The surface this antibody covers is a patchwork: loops that offer aromatic and acidic side chains, flanked by helices that mix hydrophobic and charged ones. It belongs to a bacterial anti-sigma factor antagonist, and our binder is an Fv, a heavy and a light variable domain.

The target sequence is: MENKLKVKVSLIDDKICVLTIFGELTIFSNDFDLFVKEVNAYMKMGIFRFILDLTNLNYIDSSGIGVIIRLATNASKHNTKIITICNNAQVLRIFSVSNIDKILKFVKSVNEGLEFYNNDQGVSQ

The starting design is: VH: QVQLKESGPGLVAPSQSLSITCTVSGFPVSLGDVSWIRQPPGKGLEWLGVITGGGSTYYNSAFLSRLSISKDNSKSQVFLKMNSLQTDDTAIYYCVRLIIIGLDVWGAGTTVTVSS VL: DVLMTQTPLSLPVSLGDQASISCRSSQSLVDGFGDLLLEWYLQKPGQSPQLLIYKGSNRVSGVPDRFSGSGSGTDFTLKINRVEAEDLGLYYCFQANSKSATFGGGTKLEIK

The predicted pose of the binder on its target:
Amino acid sequence: MENKLKVKVSLIDDKICVLTIFGELTIFSNDFDLFVKEVNAYMKMGIFRFILDLTNLNYIDSSGIGVIIRLATNASKHNTKIITICNNAQVLRIFSVSNIDKILKFVKSVNEGLEFYNNDQGVSQ
Amino acid sequence: QVQLKESGPGLVAPSQSLSITCTVSGFPVSLGDVSWIRQPPGKGLEWLGVITGGGSTYYNSAFLSRLSISKDNSKSQVFLKMNSLQTDDTAIYYCVRLIIIGLDVWGAGTTVTVSS
Amino acid sequence: DVLMTQTPLSLPVSLGDQASISCRSSQSLVDGFGDLLLEWYLQKPGQSPQLLIYKGSNRVSGVPDRFSGSGSGTDFTLKINRVEAEDLGLYYCFQANSKSATFGGGTKLEIK
Repeated sequence: MENKLKVKVSLIDDKICVLTIFGELTIFSNDFDLFVKEVNAYMKMGIFRFILDLTNLNYIDSSGIGVIIRLATNASKHNTKIITICNNAQVLRIFSVSNIDKILKFVKSVNEGLEFYNNDQGVSQ
Repeated sequence: QVQLKESGPGLVAPSQSLSITCTVSGFPVSLGDVSWIRQPPGKGLEWLGVITGGGSTYYNSAFLSRLSISKDNSKSQVFLKMNSLQTDDTAIYYCVRLIIIGLDVWGAGTTVTVSS
Repeated sequence: DVLMTQTPLSLPVSLGDQASISCRSSQSLVDGFGDLLLEWYLQKPGQSPQLLIYKGSNRVSGVPDRFSGSGSGTDFTLKINRVEAEDLGLYYCFQANSKSATFGGGTKLEIK
């Protein structure tokens, strides 16, 4: 139960996607492929500002890291970063070993993430 | 260097249980996934199951009723237990690391023979 | 569970021949990003298997460019463009997907 993947999605002002992720984010997670499809659909719609609320994430495998890298690469193309909330020592250690902590912006809450994007002007076109 | 080493009983009687220990070095088992795979003599590879770094287990449905995978993070060990062995469970048993690109580091395997 | 069907079961060749191995899955292996979640492994005689190709077509570092993978949806092919003696052995396709993983039945690449 605690390790079952669950994802809540909130789209703020049609510009910022908040992903709240529970359990384990792995290739074996029951809804992993659905999660990937939904994330890709938001990126295809032009969403590049993502807040990852990983407060309740217990584990992530290299497939889950691959999703985060895709989000970070997309954000970088728009001169911004994806925002991450994570206090879990095991997940943070996985990020460090995978060297993705360097391409993420860490904040303490969703509101801090929203403030970051509200102050970040991004690519003006 | 990531290494995985299987240690098993060699010979087991039918109807008994199999226990194999995979000792992992070069990588904490809390930070990655370990699969179990077997190969009967002269036959193909058969995926048995996986334990994630978080401790979740997933099994091949054909073995679900008699297979369990567990681990001890502090000892860097992953365990395979299989009940109700039959002669067709004779195989080389591998523990293998699973990462995004695939099954990248294989143990040398341990041979288990099920014979009366 | 996803079924993986490999053909041929045995593939006799002469050195220098092109070899082609087929793998079919009972479900699409295309993920939500459009990547093919299909891998190829070689098991040389007396050895543990080794990963050759991931995501359908990407060679692992150190794998010679005579190996190429291709495919779409449910049909996948591994080609070896000029078989060398070191290429002989058992080839397996593999998928990992929601709650399970599956090997194909294997293809033995051997000398005529």

Every structure and outcome here is computed, and none comes from an experiment. Numbering runs sequentially along each chain, without an antibody scheme. Binder residues are marked heavy or light, and all others are the target's.

At the start, both chains surround the target's F28. The heavy chain also reaches E24, Y59, S62 and the helix carrying Q90, while the light chain's first loop lies against V36, N40 and R70.

We begin with heavy G53D and S56L, plus light D35N and L37W. This variant is far inferior to the start by the score. It yields no reliable pose, so we can only consider what was there before. Heavy G53 hydrogen-bonded through its backbone to Y59 and Q90, heavy S56 bonded to N3 and E24, and light D35 paired with R70. Leucine has no polar side chain and asparagine no charge, so several anchors may go at once.

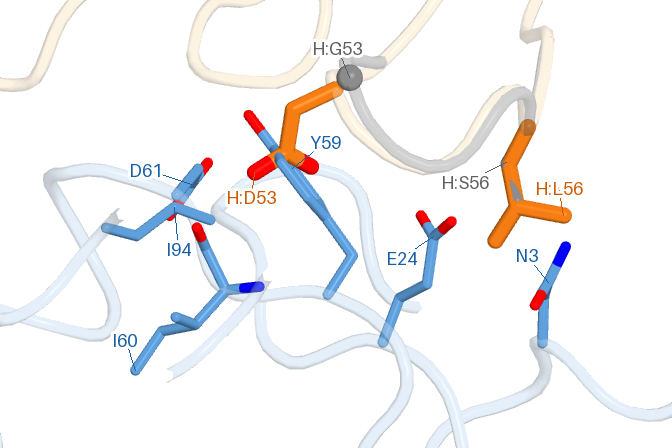
Heavy G53D and S56L laid onto the earlier pose near N3, E24 and Y59, with old side chains gray, new ones orange and target residues blue. Each close-up shows one of several predicted models, with close polar atoms joined by dashes; the discussion ignores those that don't recur across predictions.

Next come heavy G55Y and light A96V, K99N and A101F, and the score rates the result inferior. Light F101 gains packing on F28, but light V96 loses it, and the backbone bonds from light 99 to F28 and light S98 to S29 disappear. Heavy Y55 finds no lasting partner. Extra bulk may disturb the fit around F28.

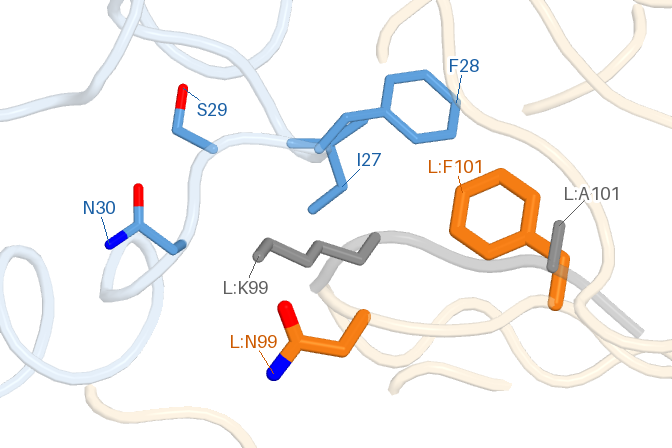
Light K99N and A101F beside the target's I27, F28, S29 and N30.

Still on the starting design, we try heavy G53S, G55Q and S56K with light V30I. By the score this is far inferior, and the model cannot place it with confidence. Light V30 had no steady contact, so suspicion falls on the second heavy loop, which gives up two flexible glycines and the short serine that bonded to N3 and E24.

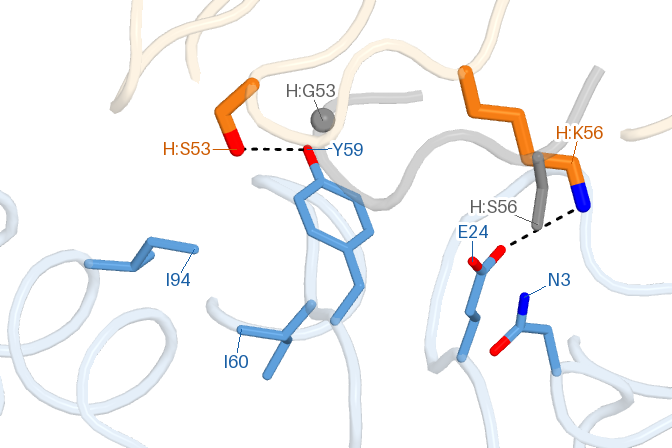
Heavy G53S and S56K near the target's N3, E24 and Y59.

Now take heavy L31F and L98F with light L37R and N97S. The variant is superior by the score and becomes the best design so far. Light L37 only grazed I27, whereas arginine packs against I27 and F32 and forms a salt bridge with the target's D33, using both its long stem and its charged tip. Heavy F98 adds I27 to its contact with F28, although heavy W47 leaves F28. Heavy 31 and light 97 keep the same partners. The arginine is a plausible contributor, but it is not tested alone.

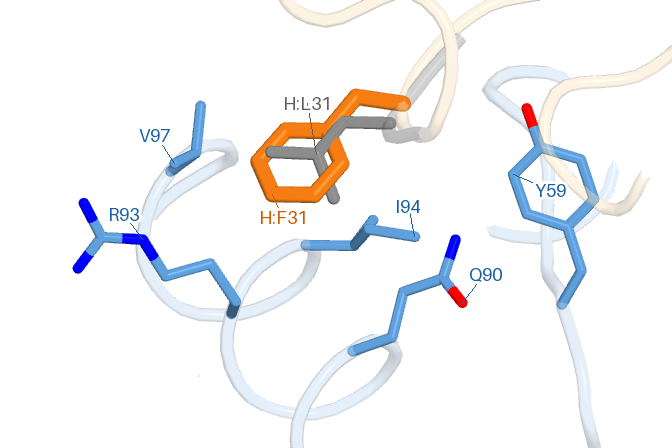
Heavy L31F beside the target's Q90, R93 and I94.

On that design we make heavy F31L, D33H, S56N and I99E. Again the score is superior, and all four mutations carry forward. Heavy D33 bonded to Y59 but sat close to the target's D61, acid against acid. Histidine hydrogen-bonds to D61 and packs on T26 and F28, probably turning a repulsion into an attraction. The restored heavy L31 adds a backbone bond to Y59, heavy N56 keeps the bond to N3, and heavy E99 only brushes S62. The gain comes despite heavy I100 losing its backbone bond to S62.

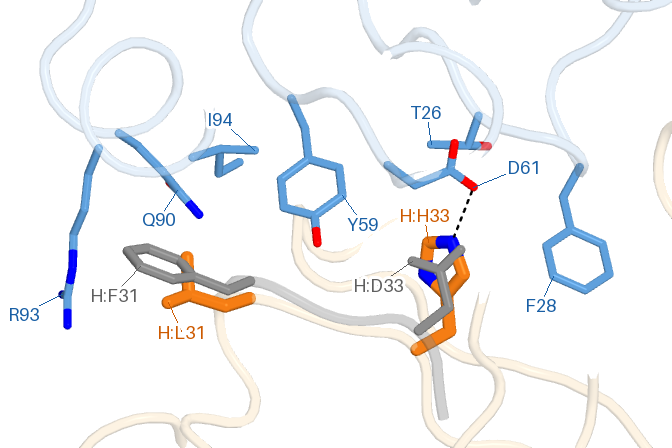
Heavy F31L and D33H among the target's T26, F28, Y59, D61 and I94.

Heavy S30F and H33F with light F33D and S98T give a variant far inferior by the score to the best design so far. No trustworthy pose emerges. Phenylalanine cannot reproduce the histidine's bond to D61, and light 33 now offers a charge where a ring lay on V36, V67 and R70. Either could be costly.

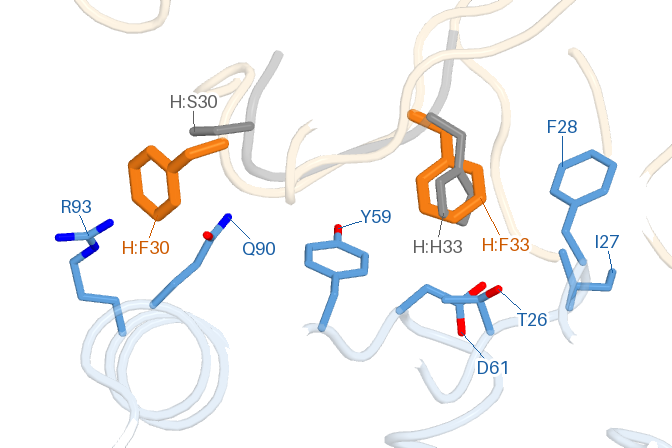
Heavy H33F and S30F near the target's F28, D61, Q90 and R93.

What about the milder-looking heavy V50T, T52S and G54N, with light F33Y? These too score as far inferior. Heavy T50 still packs on F28, but heavy S52 loses the bond to E24, which heavy N54 picks up. Light Y33 trades V67 for N40. Elsewhere, bonds from heavy G32 to Y59 and heavy N56 to N3 vanish, and light K55 approaches the like-charged R70. Small substitutions seem to add up to a shifted interface.

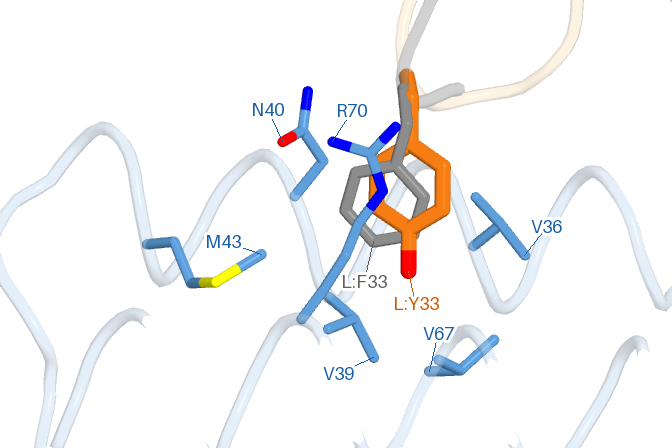
Light F33Y against the target's V36, N40, V67 and R70.

We turn to heavy L31F, G32A and E99L with light F33W. The score is essentially unchanged, so the best design so far stays. Light W33 keeps V36, V67 and R70 and adds N40, suggesting room for a larger ring. Heavy A32 retains its backbone bond to Y59, heavy L99 gains one to S62, and heavy F31 exchanges I94 for Q90. These extra contacts bring no net advantage.

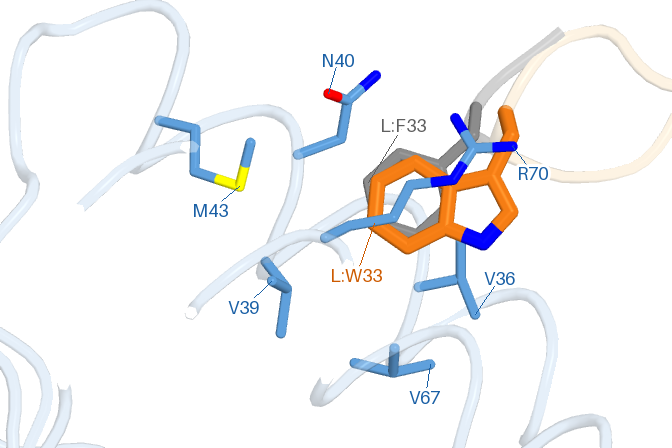
Light F33W beside the target's V36, N40, V67 and R70.

With heavy S30Q and light F33M, D35E and S97L, we get a far inferior score. Heavy Q30 keeps the backbone bond to Q90 and adds one to Y59. Light M33 gains a backbone bond to R70 but loses V67, light E35 drifts out of contact, and light L97 leaves I27 and F28 to graze the target's D33. Light R37 also loses its salt bridge and light A96 its packing on F28, so a weakened light-chain grip may be responsible.

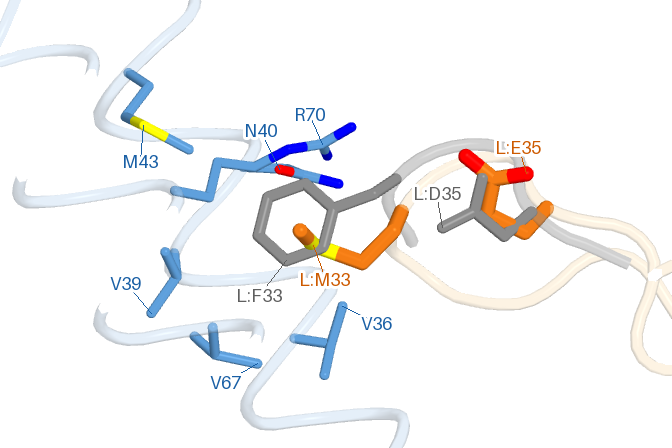
Light F33M and D35E near the target's V36, V67 and R70.

Consider heavy H33D with light R37H, K99Q and S100G. The combination is inferior by the score. Heavy D33 regains its bond to Y59 but again faces the negative D61, while light H37, shorter and mostly neutral, holds neither I27 nor the target's D33. Light Q99 also loses contact. Undoing both pairings with target acids is a likely cause.

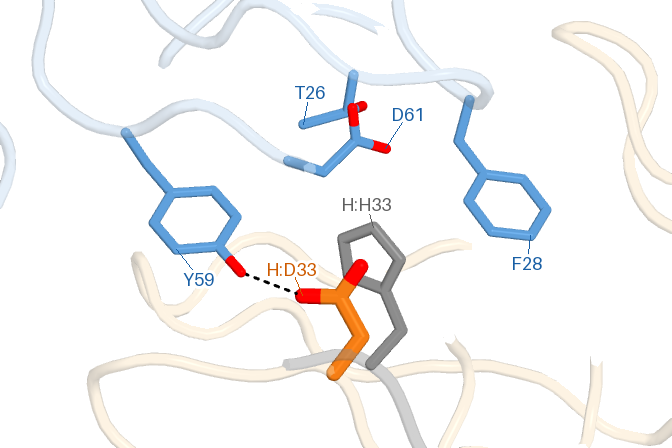
Heavy H33D among the target's T26, F28, Y59 and D61.

Heavy S30H, V50Y, Y58I and I100Y follow. The score marks this variant as far inferior, and its placement is uncertain. Heavy V50 and Y58 both packed on F28, so enlarging one and removing the other's ring may spoil that pocket. The old contacts of heavy S30 with Q90 and heavy I100 with S62 are also in question.

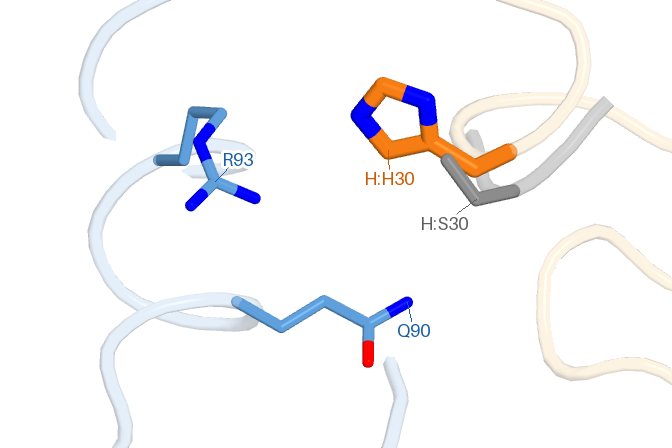
Heavy S30H beside the target's Q90 and R93.

Then we have heavy S30G and T57V with light G32L and S98D, which prove far inferior by the score. Heavy G30 still bonds to Q90, heavy 57 remains out of contact, and light L32 keeps its bond to N40 while adding packing on V36 and K37. The visible liability is light D98, which gives up the bond to S29 and puts a negative charge near the target's D33.

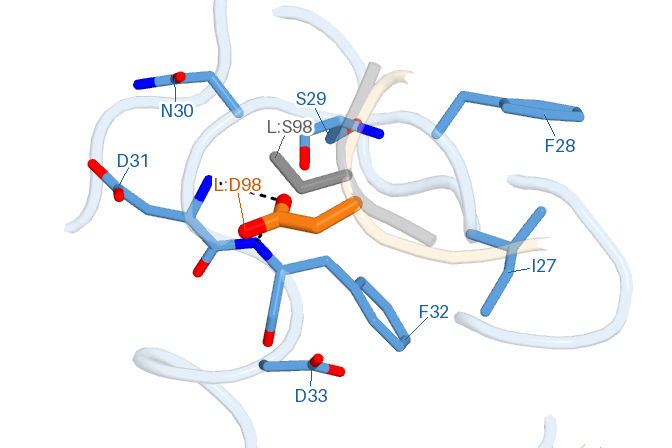
Light S98D near the target's S29, N30 and D33.

Another variant combines heavy S30R and G55S with light G32N and S98L. Its score is likewise far inferior. Heavy R30 keeps the Q90 bond but brings its positive charge against R93, and heavy S55 still only skims E24. Light N32 adds contacts along the helix from D33 to K37, yet light L98 loses the S29 bond, and light A96 and K99 lose their packing and backbone bond, respectively, with F28. The helix contacts apparently do not compensate.

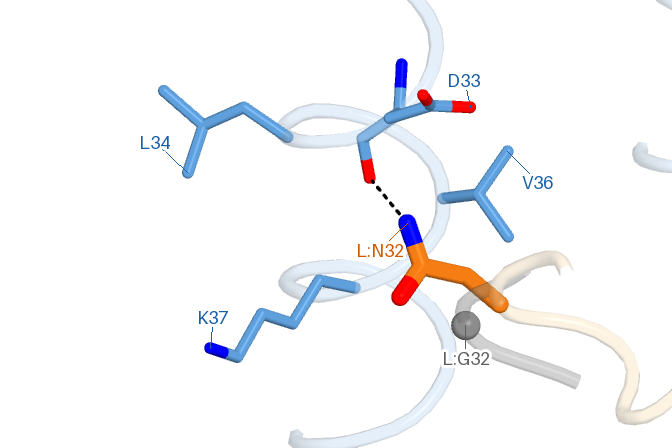
Light G32N against the target's D33, V36 and K37.

For heavy T52Y, N56K and E99S with light R37N, the score comes out far inferior, with no dependable pose to inspect. Heavy T52 and N56 were compact polar partners for E24 and N3, and long replacements may not fit. Asparagine at light 37 also cannot form the salt bridge to the target's D33.

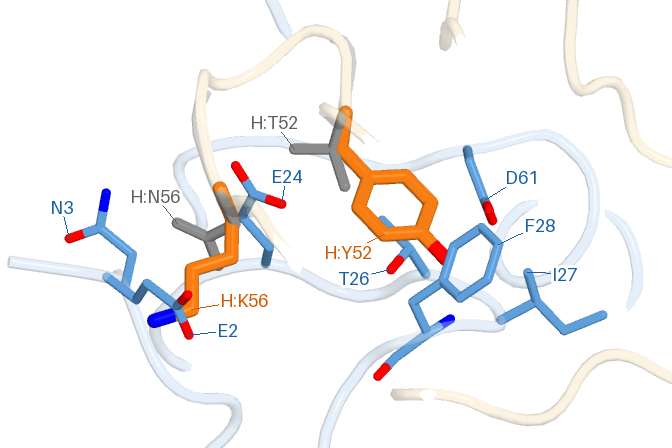
Heavy N56K and T52Y laid onto the earlier pose near the target's E2, N3 and E24.

Now heavy I100Q joins light V30A, K99R and S100G. This variant is superior by the score, and its mutations are kept. Heavy Q100 still packs on S62 and restores the backbone bond to it; a polar side chain may suit that serine neighbor. None of the three new light residues holds a steady contact, and light 99 loses its bond to F28. Light S98, however, shifts from S29 to a backbone bond with I27 and packs on N30, perhaps because the loop resettles.

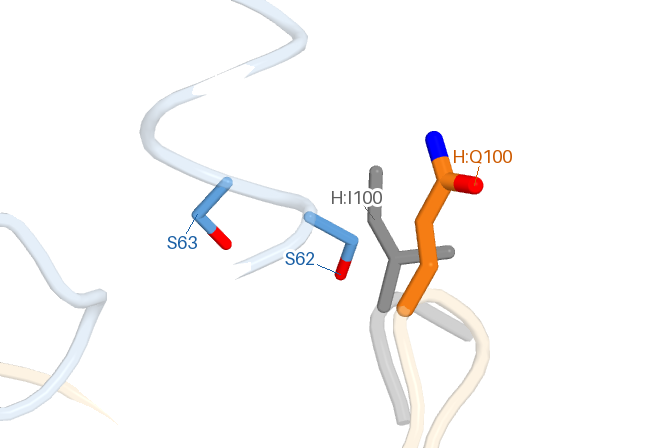
Heavy I100Q beside the target's S62 and S63.

That variant is the best overall, far superior to the start by the score and with a confidently predicted interface. It carries heavy D33H, S56N, L98F, I99E and I100Q, and light V30A, L37R, N97S, K99R and S100G.

Its sequence is: VH: QVQLKESGPGLVAPSQSLSITCTVSGFPVSLGHVSWIRQPPGKGLEWLGVITGGGNTYYNSAFLSRLSISKDNSKSQVFLKMNSLQTDDTAIYYCVRFEQIGLDVWGAGTTVTVSS VL: DVLMTQTPLSLPVSLGDQASISCRSSQSLADGFGDLRLEWYLQKPGQSPQLLIYKGSNRVSGVPDRFSGSGSGTDFTLKINRVEAEDLGLYYCFQASSRGATFGGGTKLEIK

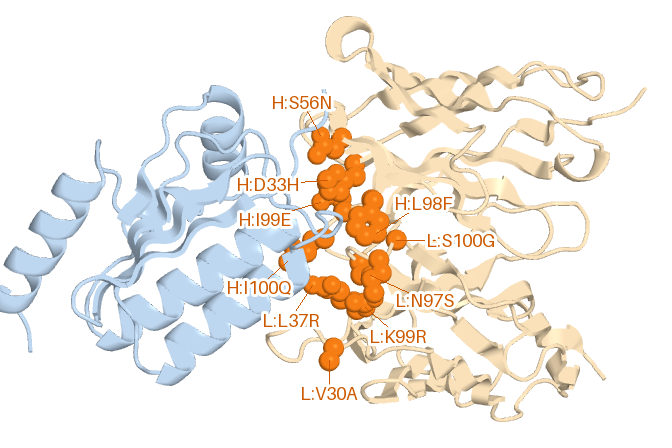
The final complex, with the target pale blue, the binder pale orange and side chains that differ from the start as orange spheres.

So what does this target want? Mutations always came in groups, so each preference is an inference. The predictions favor a hydrophobic enclosure for F28, built from heavy V50, Y58 and F98 and a small light A96. They favor partners for the target's acids: histidine at heavy 33 for D61, arginine at light 37 for D33, and compact polar heavy T52 and N56 for E24. On the helices, they favor heavy L31 against R93 and I94, phenylalanine or tryptophan at light 33 across V36 and V67, and light D35 opposite R70. Heavy Q100 fits beside S62.

They also favor keeping heavy S30, light G32, light S98 and the glycines of the second heavy loop, since every variant that replaces one fares worse. Avoid acids facing D61 or the target's D33, a positive charge beside R93, and added bulk that displaces the contacts around F28.